The target is a putative endonuclease from Flavobacteriales.

Target sequence: MKNYYVYIIKCSDKSYYVGITNNIERRIFEHQEGIDPYSYTFKRRPIELMFKKEFINVDQAIQFEKQLKGWSRKKKEAIINNQWDKLSELSKNNQDSSTGSE

Starting nanobody, numbered sequentially along the chain: QVQLVESGGGLVQAGGSLRLSCAASGRTSSIYQMGWFRQAPGKERDIVAAIRWSDGNTYYADSVKGRFTISRDNAKNTVYLQMNSLKPEDTAVYYCNALEKSSRYDDTETSWGQGTQVTVSS

Backbone model:
């Protein structure tokens, strides 16, 4: 059985990166080690894992990652702080745009 | 699965040169990057050089720029690291790696060689 993780990491420039992986420990280690010099996170190390959500179904994980990449900074900070109930309010105000993804 | 075989390590005097090779075999069609990392005793493994497979763009760590050259032979699925003007600080186990990209989402699979020792004596 494979599990998938949608995650948010905070980069050294304070931007957020949203990703998906089937192995969160490996992927965080890869971001820190700088295994891909062409990645968004390479020049923005050190990074810090701020949020992860586990999925069994890969299609649901992909859909959530796409939604999360489109969320404003304040929405991302809300789920990082486990404040899911604030998402409705933040959507009405439309106060932030997404930063740092792909 | 991608298998990686390194060769070319050894003992060399400071100021000397070595050429490392890394041949990839197996399922190689998804490789988008190959490169070299090194790990000195008591230190973390760190990137030395990388080459993007599609266009040949190269990356070098600052500590090796101007001294090391990464190149590729697409027909052989092989990358080379030409190491010139070697210093004792370059002493490390050198690992070849290959990165494969997932087709469905932005995740990677990484393959590593077993490593080859490079020792630079003063």
């Amino acid at each position: 059985m494979k599990n998938y993780y949608v995650y948010i990491i905070k980069c050294s420039d304070k931007s957020y990166y949203v990703g998906i992986t089937n192995n969160i420990e490996r992927r965080i280690f890869e971001h820190q080690e700088g295994i891909d010099p062409y990645s968004y996170t390479f020049k923005r190390r050190p990074i810090e894992l701020m949020f992860k959500k586990e999925f069994i179904n890969v299609d649901q994980a992909i859909q959530f990652e796409k939604q999360l990449k489109g969320w404003s900074r304040k929405k991302k900070e809300a789920i990082i702080n486990n404040q899911w109930d604030k998402l409705s309010e933040l959507s009405k105000n439309n106060q932030d745009s997404s930063t740092g993804s792909e | 699965q991608v298998q990686l075989v390194e060769s070319g390590g050894g003992l060399v005097q400071a100021g000397g040169s070595l050429r490392l090779s890394c041949a990839a075999s197996g399922r190689t069609s998804s490789i988008y990057q190959m490169g070299w990392f090194r790990q000195a005793p008591g230190k973390e493994r760190d990137i030395v050089a990388a080459i993007r497979w599609s266009d040949g763009n190269t990356y070098y760590a600052d500590s090796v720029k101007g001294r090391f050259t990464i190149s590729r032979d697409n027909a052989k699925n092989t990358v080379y690291l030409q190491m010139n003007s070697l210093k004792p600080e370059d002493t490390a186990v050198y690992y070849c790696n290959a990165l494969e990209k997932s087709s469905r989402y932005d995740d990677t699979e990484t393959s590593w060689g077993q490593g080859t020792q490079v020792t630079v004596s003063s």

All structures and outcomes here are computed, and none is measured in the laboratory.

Round 1. What does R104->F + Y105->L + D106->L + T108->S do in the binder's CDR3? R104 forms a salt bridge with target D59, Y105 packs against target Y4, I20, V58 and I62, D106 grazes target I20, and T108 hydrogen-bonds to target R26 and R27.

Result: The variant is a poorer predicted binder. The salt bridge and those hydrogen bonds disappear, and L105 loses target V58 and I62. The added hydrophobic residues probably contact too little to compensate.

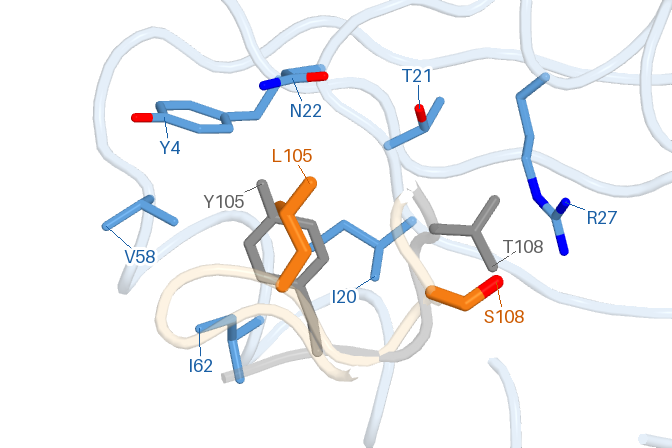
Y105->L and T108->S near target Y4, I20 and R27, with old side chains gray, new ones orange and target residues blue. Here and below, any dashes link polar atoms that lie close in one sampled model; a bond that most other predictions lack is treated as absent in the text.

Round 2. How does D106->I + T110->R fare? Binder D106 makes little contact, while T110 hydrogen-bonds to target E30 and rests against target I35.

Result: The calculation disfavors it. R110 gains a salt bridge to E30 but sits near target R26 and R27 on the same helix. Repulsion may outweigh that gain and I106's new packing on target I20.

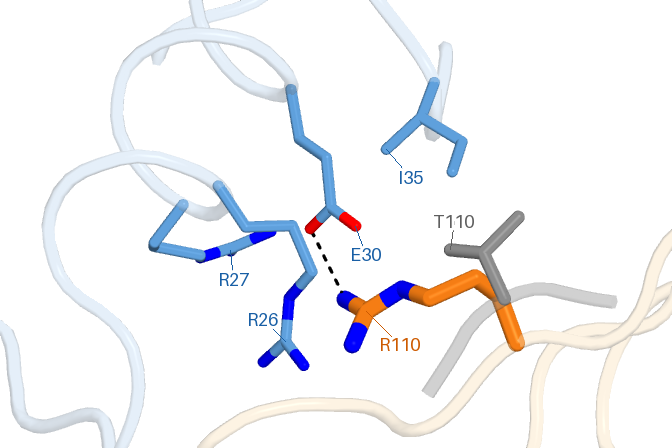
T110->R beside target R26, R27, E30 and I35.

Round 3. What happens with T108->V alone? This binder threonine hydrogen-bonds to target R27 and, through its backbone, to target R26.

Result: The modelled interface improves, making this the incumbent, the design that further changes build on. V108 keeps the backbone bond and packs against R27. Valine resembles threonine without the hydroxyl, and plausibly suits the nonpolar stem of that arginine.

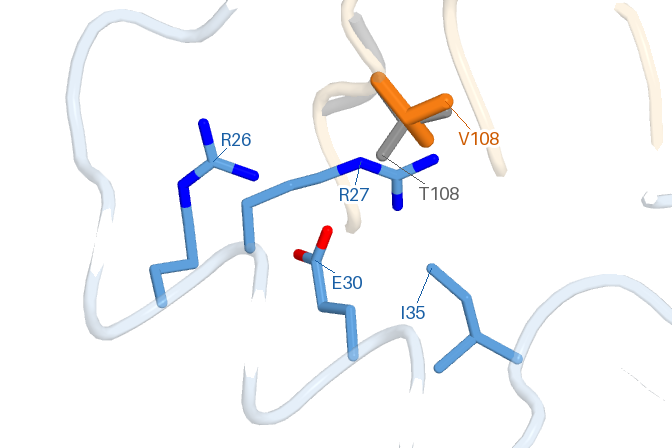
T108->V beside target R26 and R27.

Round 4. What follows from Y32->I + Y59->G + N97->R + Y105->A? Binder Y32 (CDR1) and N97 (CDR3) brush target D36 and I35, respectively. Y59 (CDR2) covers target P37, Y38 and F42, and Y105 spans the patch around target I20.

Result: The variant is strongly disfavored, and no reliable binding arrangement emerges. Stripping aromatic rings from separate patches may remove too much packing, though no single change can be blamed.

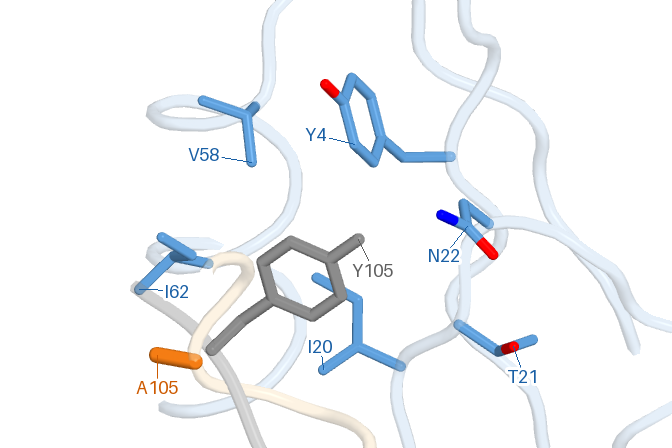
Y105->A, laid onto the earlier design's pose, near target Y4, I20, V58 and I62.

Round 5. How does the interface respond to Q33->V + D106->T? Binder Q33, in CDR1, hydrogen-bonds to target D36 and lies against target Y38. D106 only skims target I20.

Result: This is a better predicted binder and becomes the incumbent. V33 retains the Y38 contact, T106 hydrogen-bonds to target E65, and binder N57 and Y59 gain hydrogen bonds to Y38. A compact valine may let the target loop settle more closely.

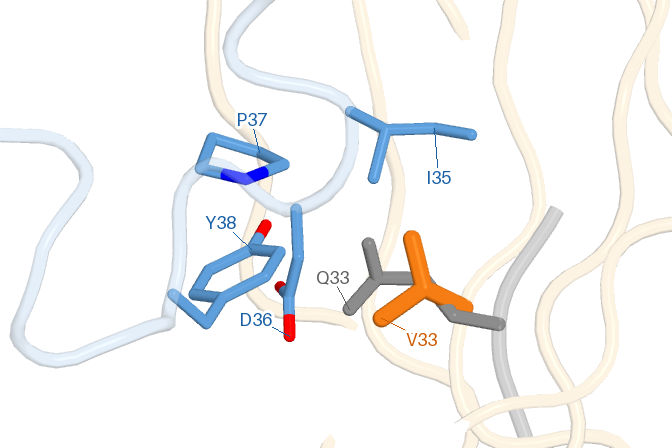
Q33->V beside target D36 and Y38.

Round 6. What is the effect of T110->S? The binder's threonine hydrogen-bonds to target E30 and packs against target I35.

Result: The prediction is essentially unchanged, and the incumbent stays. S110 touches both residues only lightly, suggesting that those contacts contribute little.

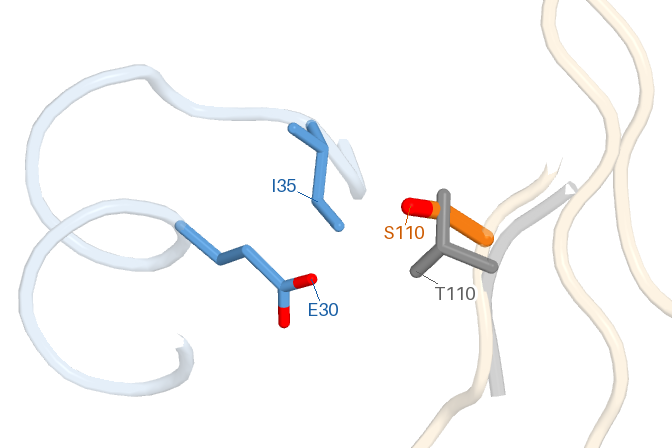
T110->S beside target E30 and I35.

Round 7. What comes of V33->I + N97->D + T106->Y + D107->G? Binder V33 contacts target Y38, N97 grazes target I35, and T106 bonds to target E65. D107 hydrogen-bonds to target T21 and the N22 backbone, and forms salt bridges with target R26 and R27.

Result: The modelled interface deteriorates sharply. The binder shifts, I33, D97 and G107 hold no steady contact, and Y106 merely skims the target. Losing the aspartate's polar network is a likely contributor.

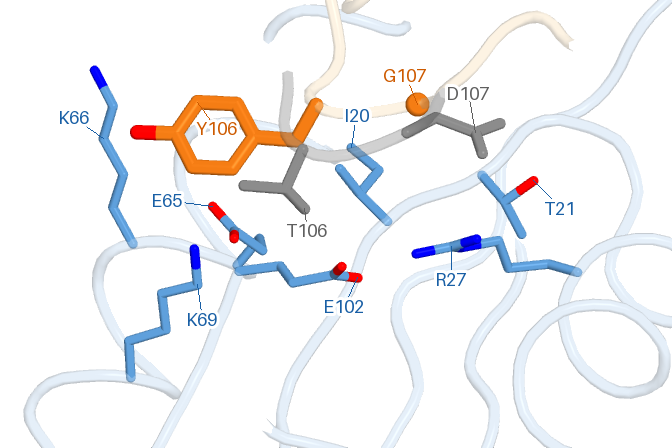
T106->Y and D107->G near target T21, R27, E65 and K69.

Round 8. How does I51->R + Y59->L play out in CDR2? Binder I51 hardly reaches target Y38. Y59 packs against target P37 and F42, and makes a backbone hydrogen bond with Y38.

Result: The pair is disfavored. R51 remains peripheral, while L59 contacts P37 and Y38 but loses F42 and the backbone bond. Leucine may be too short to replace the ring.

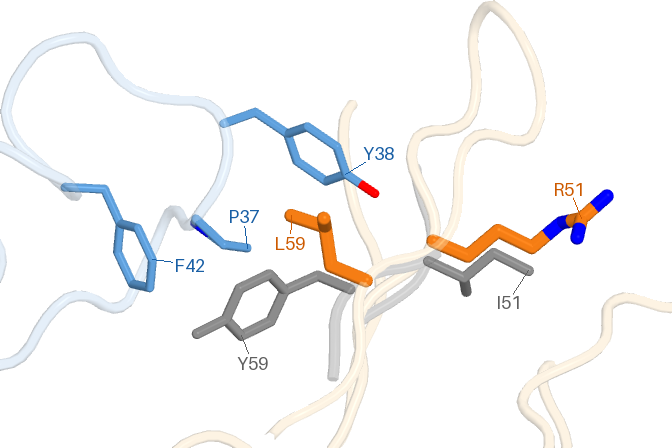
Y59->L and I51->R near target P37, Y38 and F42.

Round 9. What does R52->F do by itself? This CDR2 arginine lies against target Y38.

Result: Predicted binding is much poorer, with no dependable placement of the binder. Aromatic rings can stack, but a rigid phenylalanine may not fit where a flexible chain does. No modelled contacts are available to confirm this.

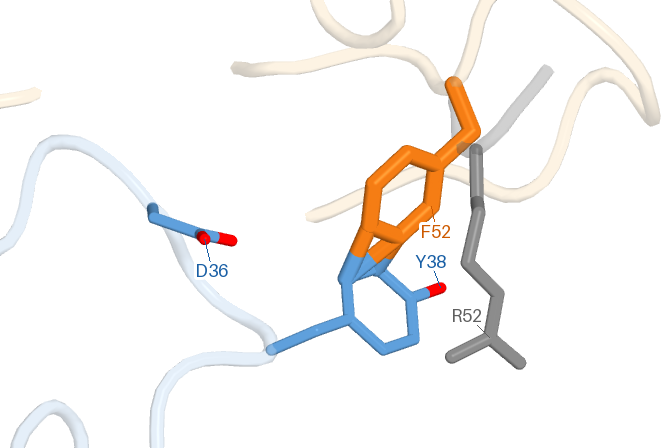
R52->F near target D36 and Y38.

Round 10. What happens when T106->D restores the binder's original aspartate? T106 hydrogen-bonds to target E65.

Result: The calculation finds little difference, so T106 stays. D106 bonds to target Y17 instead. Either small polar residue seems adequate, which points to Q33->V as the main gain in round 5.

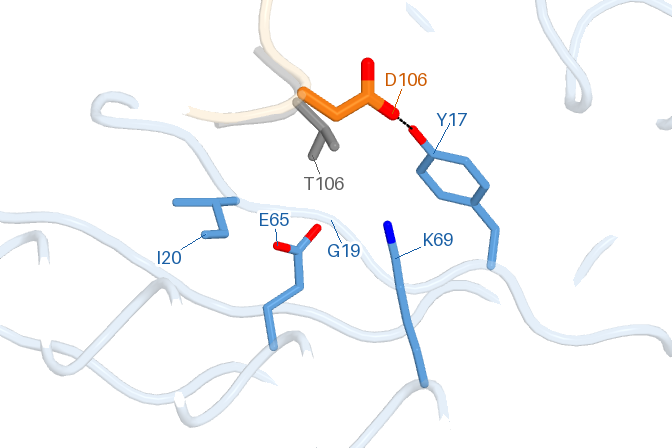
T106->D near target Y17 and E65.

Round 11. How does R104->F + D107->H fare? Binder R104 pairs with target D59, while D107 engages target T21, N22, R26 and R27.

Result: The modelled interface deteriorates. F104 only brushes target K66, and H107 packs against T21 without the aspartate's hydrogen bonds or salt bridges. Complementary charge probably matters at one or both positions.

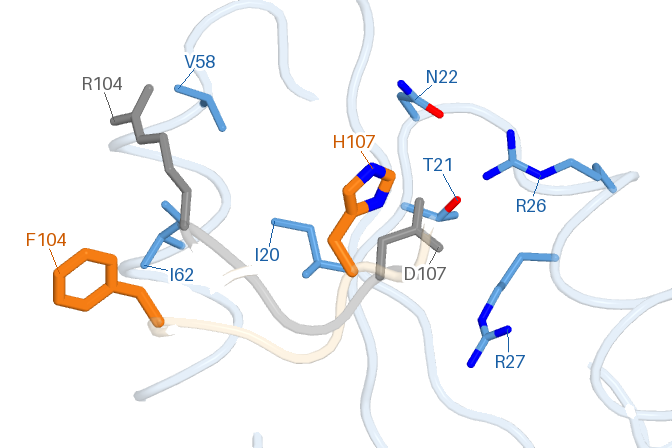
D107->H and R104->F near target T21, R26, R27 and I62.

Round 12. What does T58->W + Y59->L bring to CDR2? Binder T58 grazes target Y38, and Y59 covers target P37 and F42.

Result: This makes a poorer predicted binder. W58 adds almost no contact despite its size, and L59 again loses F42 and the backbone bond to Y38. The echo of round 8 suggests that position 59 needs its tyrosine.

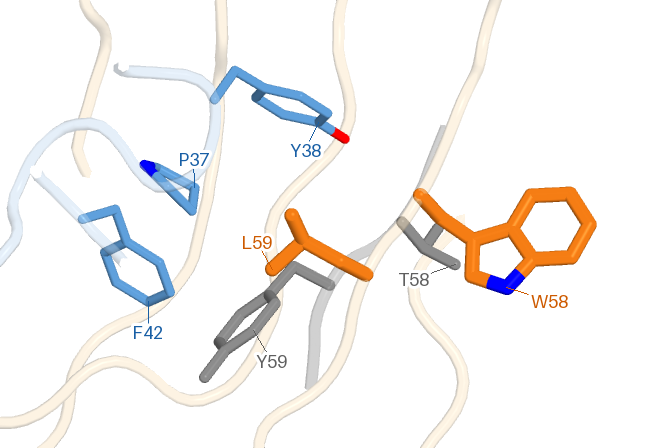
Y59->L and T58->W near target P37, Y38 and F42.

Round 13. What follows from L99->I + Y105->T in CDR3? Binder L99 packs against target I35 and D36, and Y105 against target Y4, I20 and V58.

Result: The calculation favors the pair, which becomes the incumbent. I99 keeps the same partners, and T105 contacts target I20 and I62. Binder D107 and V108 gain packing on target I20 and R27, respectively, so CDR3 may sit more snugly, though the credit cannot be divided.

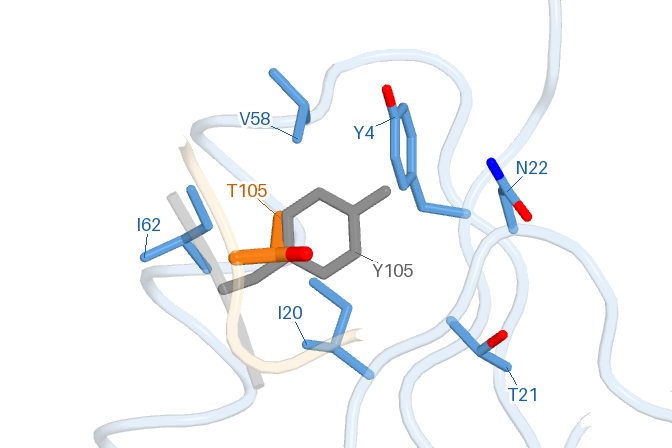
Y105->T near target Y4, I20, V58 and I62.

Round 14. How does the design take R52->K + T110->S? Binder R52 rests on target Y38, and T110 contacts target E30 and I35.

Result: The modelled interface holds level, and the incumbent stays. K52 still packs against Y38 and S110 bonds to E30, although binder N57 loses a hydrogen bond to Y38. Lysine apparently substitutes well as another long, flexible, positive side chain.

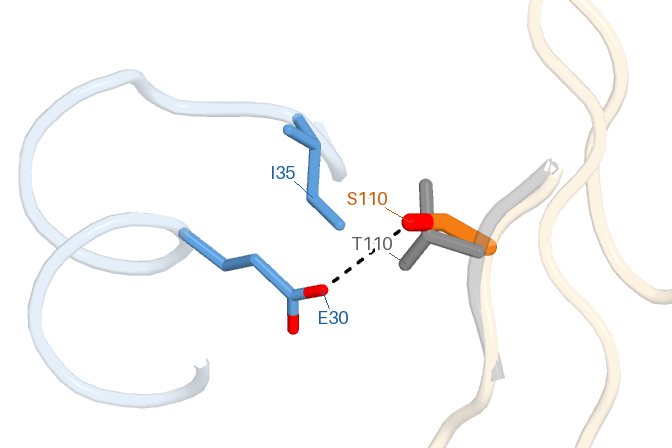
T110->S next to target E30 and I35.

Round 15. What comes of A50->G + N57->K + N97->G + T110->V? In the binder's CDR2, A50 touches target P37 and N57 hydrogen-bonds to target Y38. N97 grazes target I35, and T110 bonds to target E30.

Result: The calculation strongly disfavors the set. G50 trades P37 packing for a backbone bond to Y38, G97 loses contact, and K57 and V110 lose the side-chain hydrogen bonds. The glycines may also loosen the binder's surface.

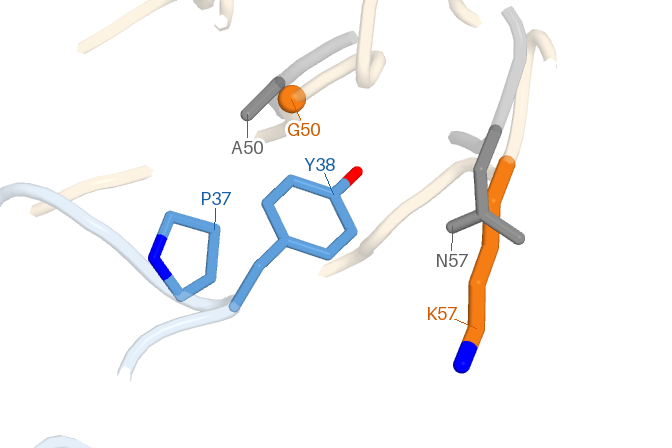
N57->K and A50->G beside target P37 and Y38.

Round 16. What does Y32->F + I51->D + R52->G + N57->Q do? Binder Y32 hydrogen-bonds to target D36. I51 skims target Y38, R52 packs against it, and N57 hydrogen-bonds to it.

Result: Predicted binding is poorer. F32 lacks the hydroxyl for D36, D51 stays peripheral, and G52 and Q57 hydrogen-bond to Y38 only through the backbone. Such bonds apparently do not make up for the lost side-chain contacts.

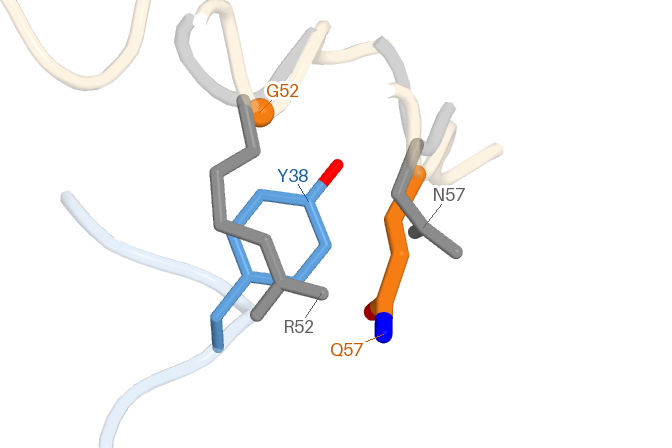
N57->Q and R52->G beside target Y38.

Round 17. What is the effect of R52->K + T105->Y + T106->D + V108->T? These binder residues contact target Y38, the I20 and I62 patch, E65, and R26 and R27, respectively.

Result: The modelled interface deteriorates. Y105 touches more of the target and T108 hydrogen-bonds to target R27 and E30, but binder framework R45 loses its salt bridge to target E33. Since K52 and D106 are tolerated in earlier rounds, the reversions at 105 and 108 are the likelier causes.

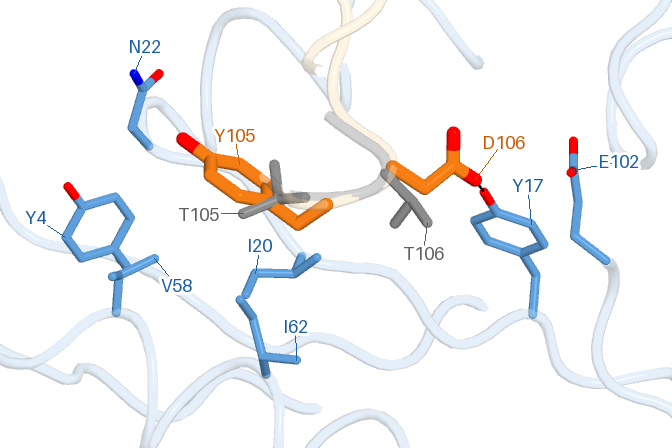
T105->Y and T106->D near target Y4, Y17, I20 and I62.

Round 18. How does A50->T + I51->L + Y59->V + T105->K fare? Binder A50 and Y59 pack against target P37, with Y59 also reaching target F42. I51 grazes target Y38, and T105 contacts target I20 and I62.

Result: This is a far poorer predicted binder. T50 adds contact with Y38 and L51 stays marginal, but V59 loses F42 and K105 scarcely meets I20. Weaker packing on both hydrophobic patches is a plausible cause.

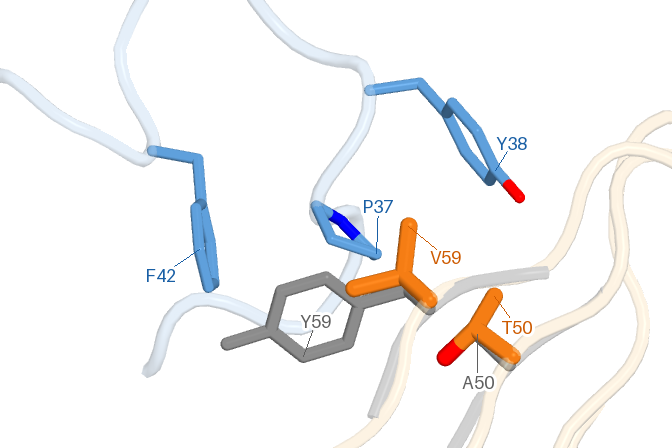
Y59->V and A50->T near target P37, Y38 and F42.

Round 19. What happens with I31->L + R52->K + N97->I + T110->S? Binder I31, in CDR1, has no lasting target contact. R52 rests on target Y38, N97 grazes target I35, and T110 contacts target E30 and I35.

Result: The variant is favored and becomes the incumbent. I97 packs against I35, K52 and S110 keep Y38 and E30, and L31 stays clear of the target. Because K52 with S110 is neutral in round 14, the new hydrophobic contact at 97 is the likeliest gain, though it is not tested alone.

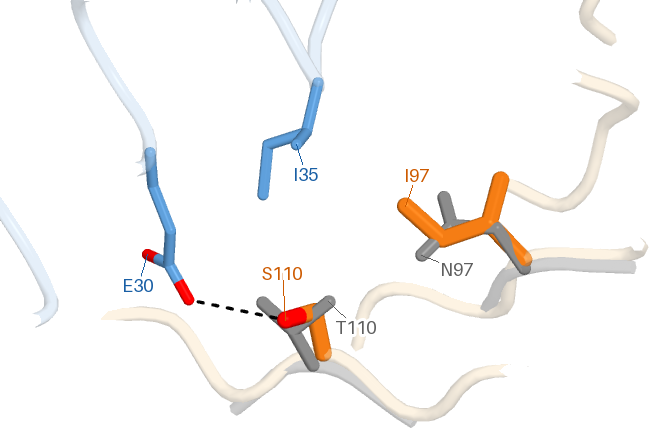
T110->S and N97->I beside target E30 and I35.

This design is the overall best, with a confidently modelled interface and far better predicted binding than the start. It carries I31->L + Q33->V + R52->K + N97->I + L99->I + Y105->T + D106->T + T108->V + T110->S.

Final sequence: QVQLVESGGGLVQAGGSLRLSCAASGRTSSLYVMGWFRQAPGKERDIVAAIKWSDGNTYYADSVKGRFTISRDNAKNTVYLQMNSLKPEDTAVYYCIAIEKSSRTTDVESSWGQGTQVTVSS

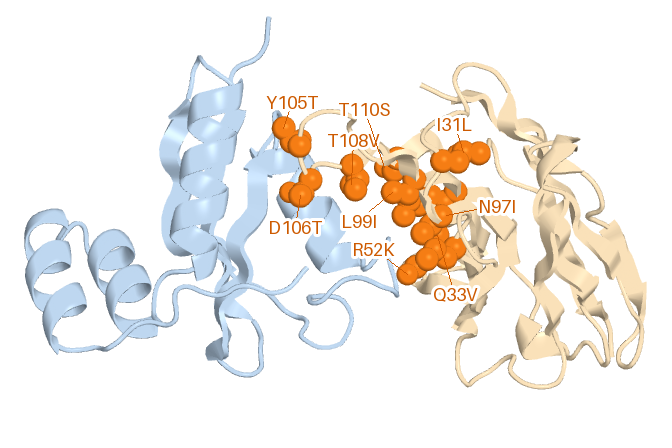
The final complex, with the target pale blue, the binder pale orange and the changed side chains as orange spheres.

The predictions favor close, largely nonpolar packing around the target loop from I35 to F42. Binder F37, I97 and I99 meet target I35, while I47, A50 and the ring of Y59 cover target P37. Target Y38 suits valine at binder position 33, arginine or lysine at 52 and asparagine at 57, and the hydroxyl of binder Y32 serves target D36.

Elsewhere they favor matched charges: binder D107 at target R26, R104 at target D59 and R45 at target E33. The target's I20 and I62 patch and its R27 suit compact, branched side chains, threonine at binder position 105 and valine at 108. Small polar residues suffice at 106 and 110.

The clearest change to avoid is phenylalanine at binder position 52. Shrinking Y59, replacing D107 or R104, introducing glycines at the interface and placing arginine at 110 are also suspect, although each appears only in disfavored combinations.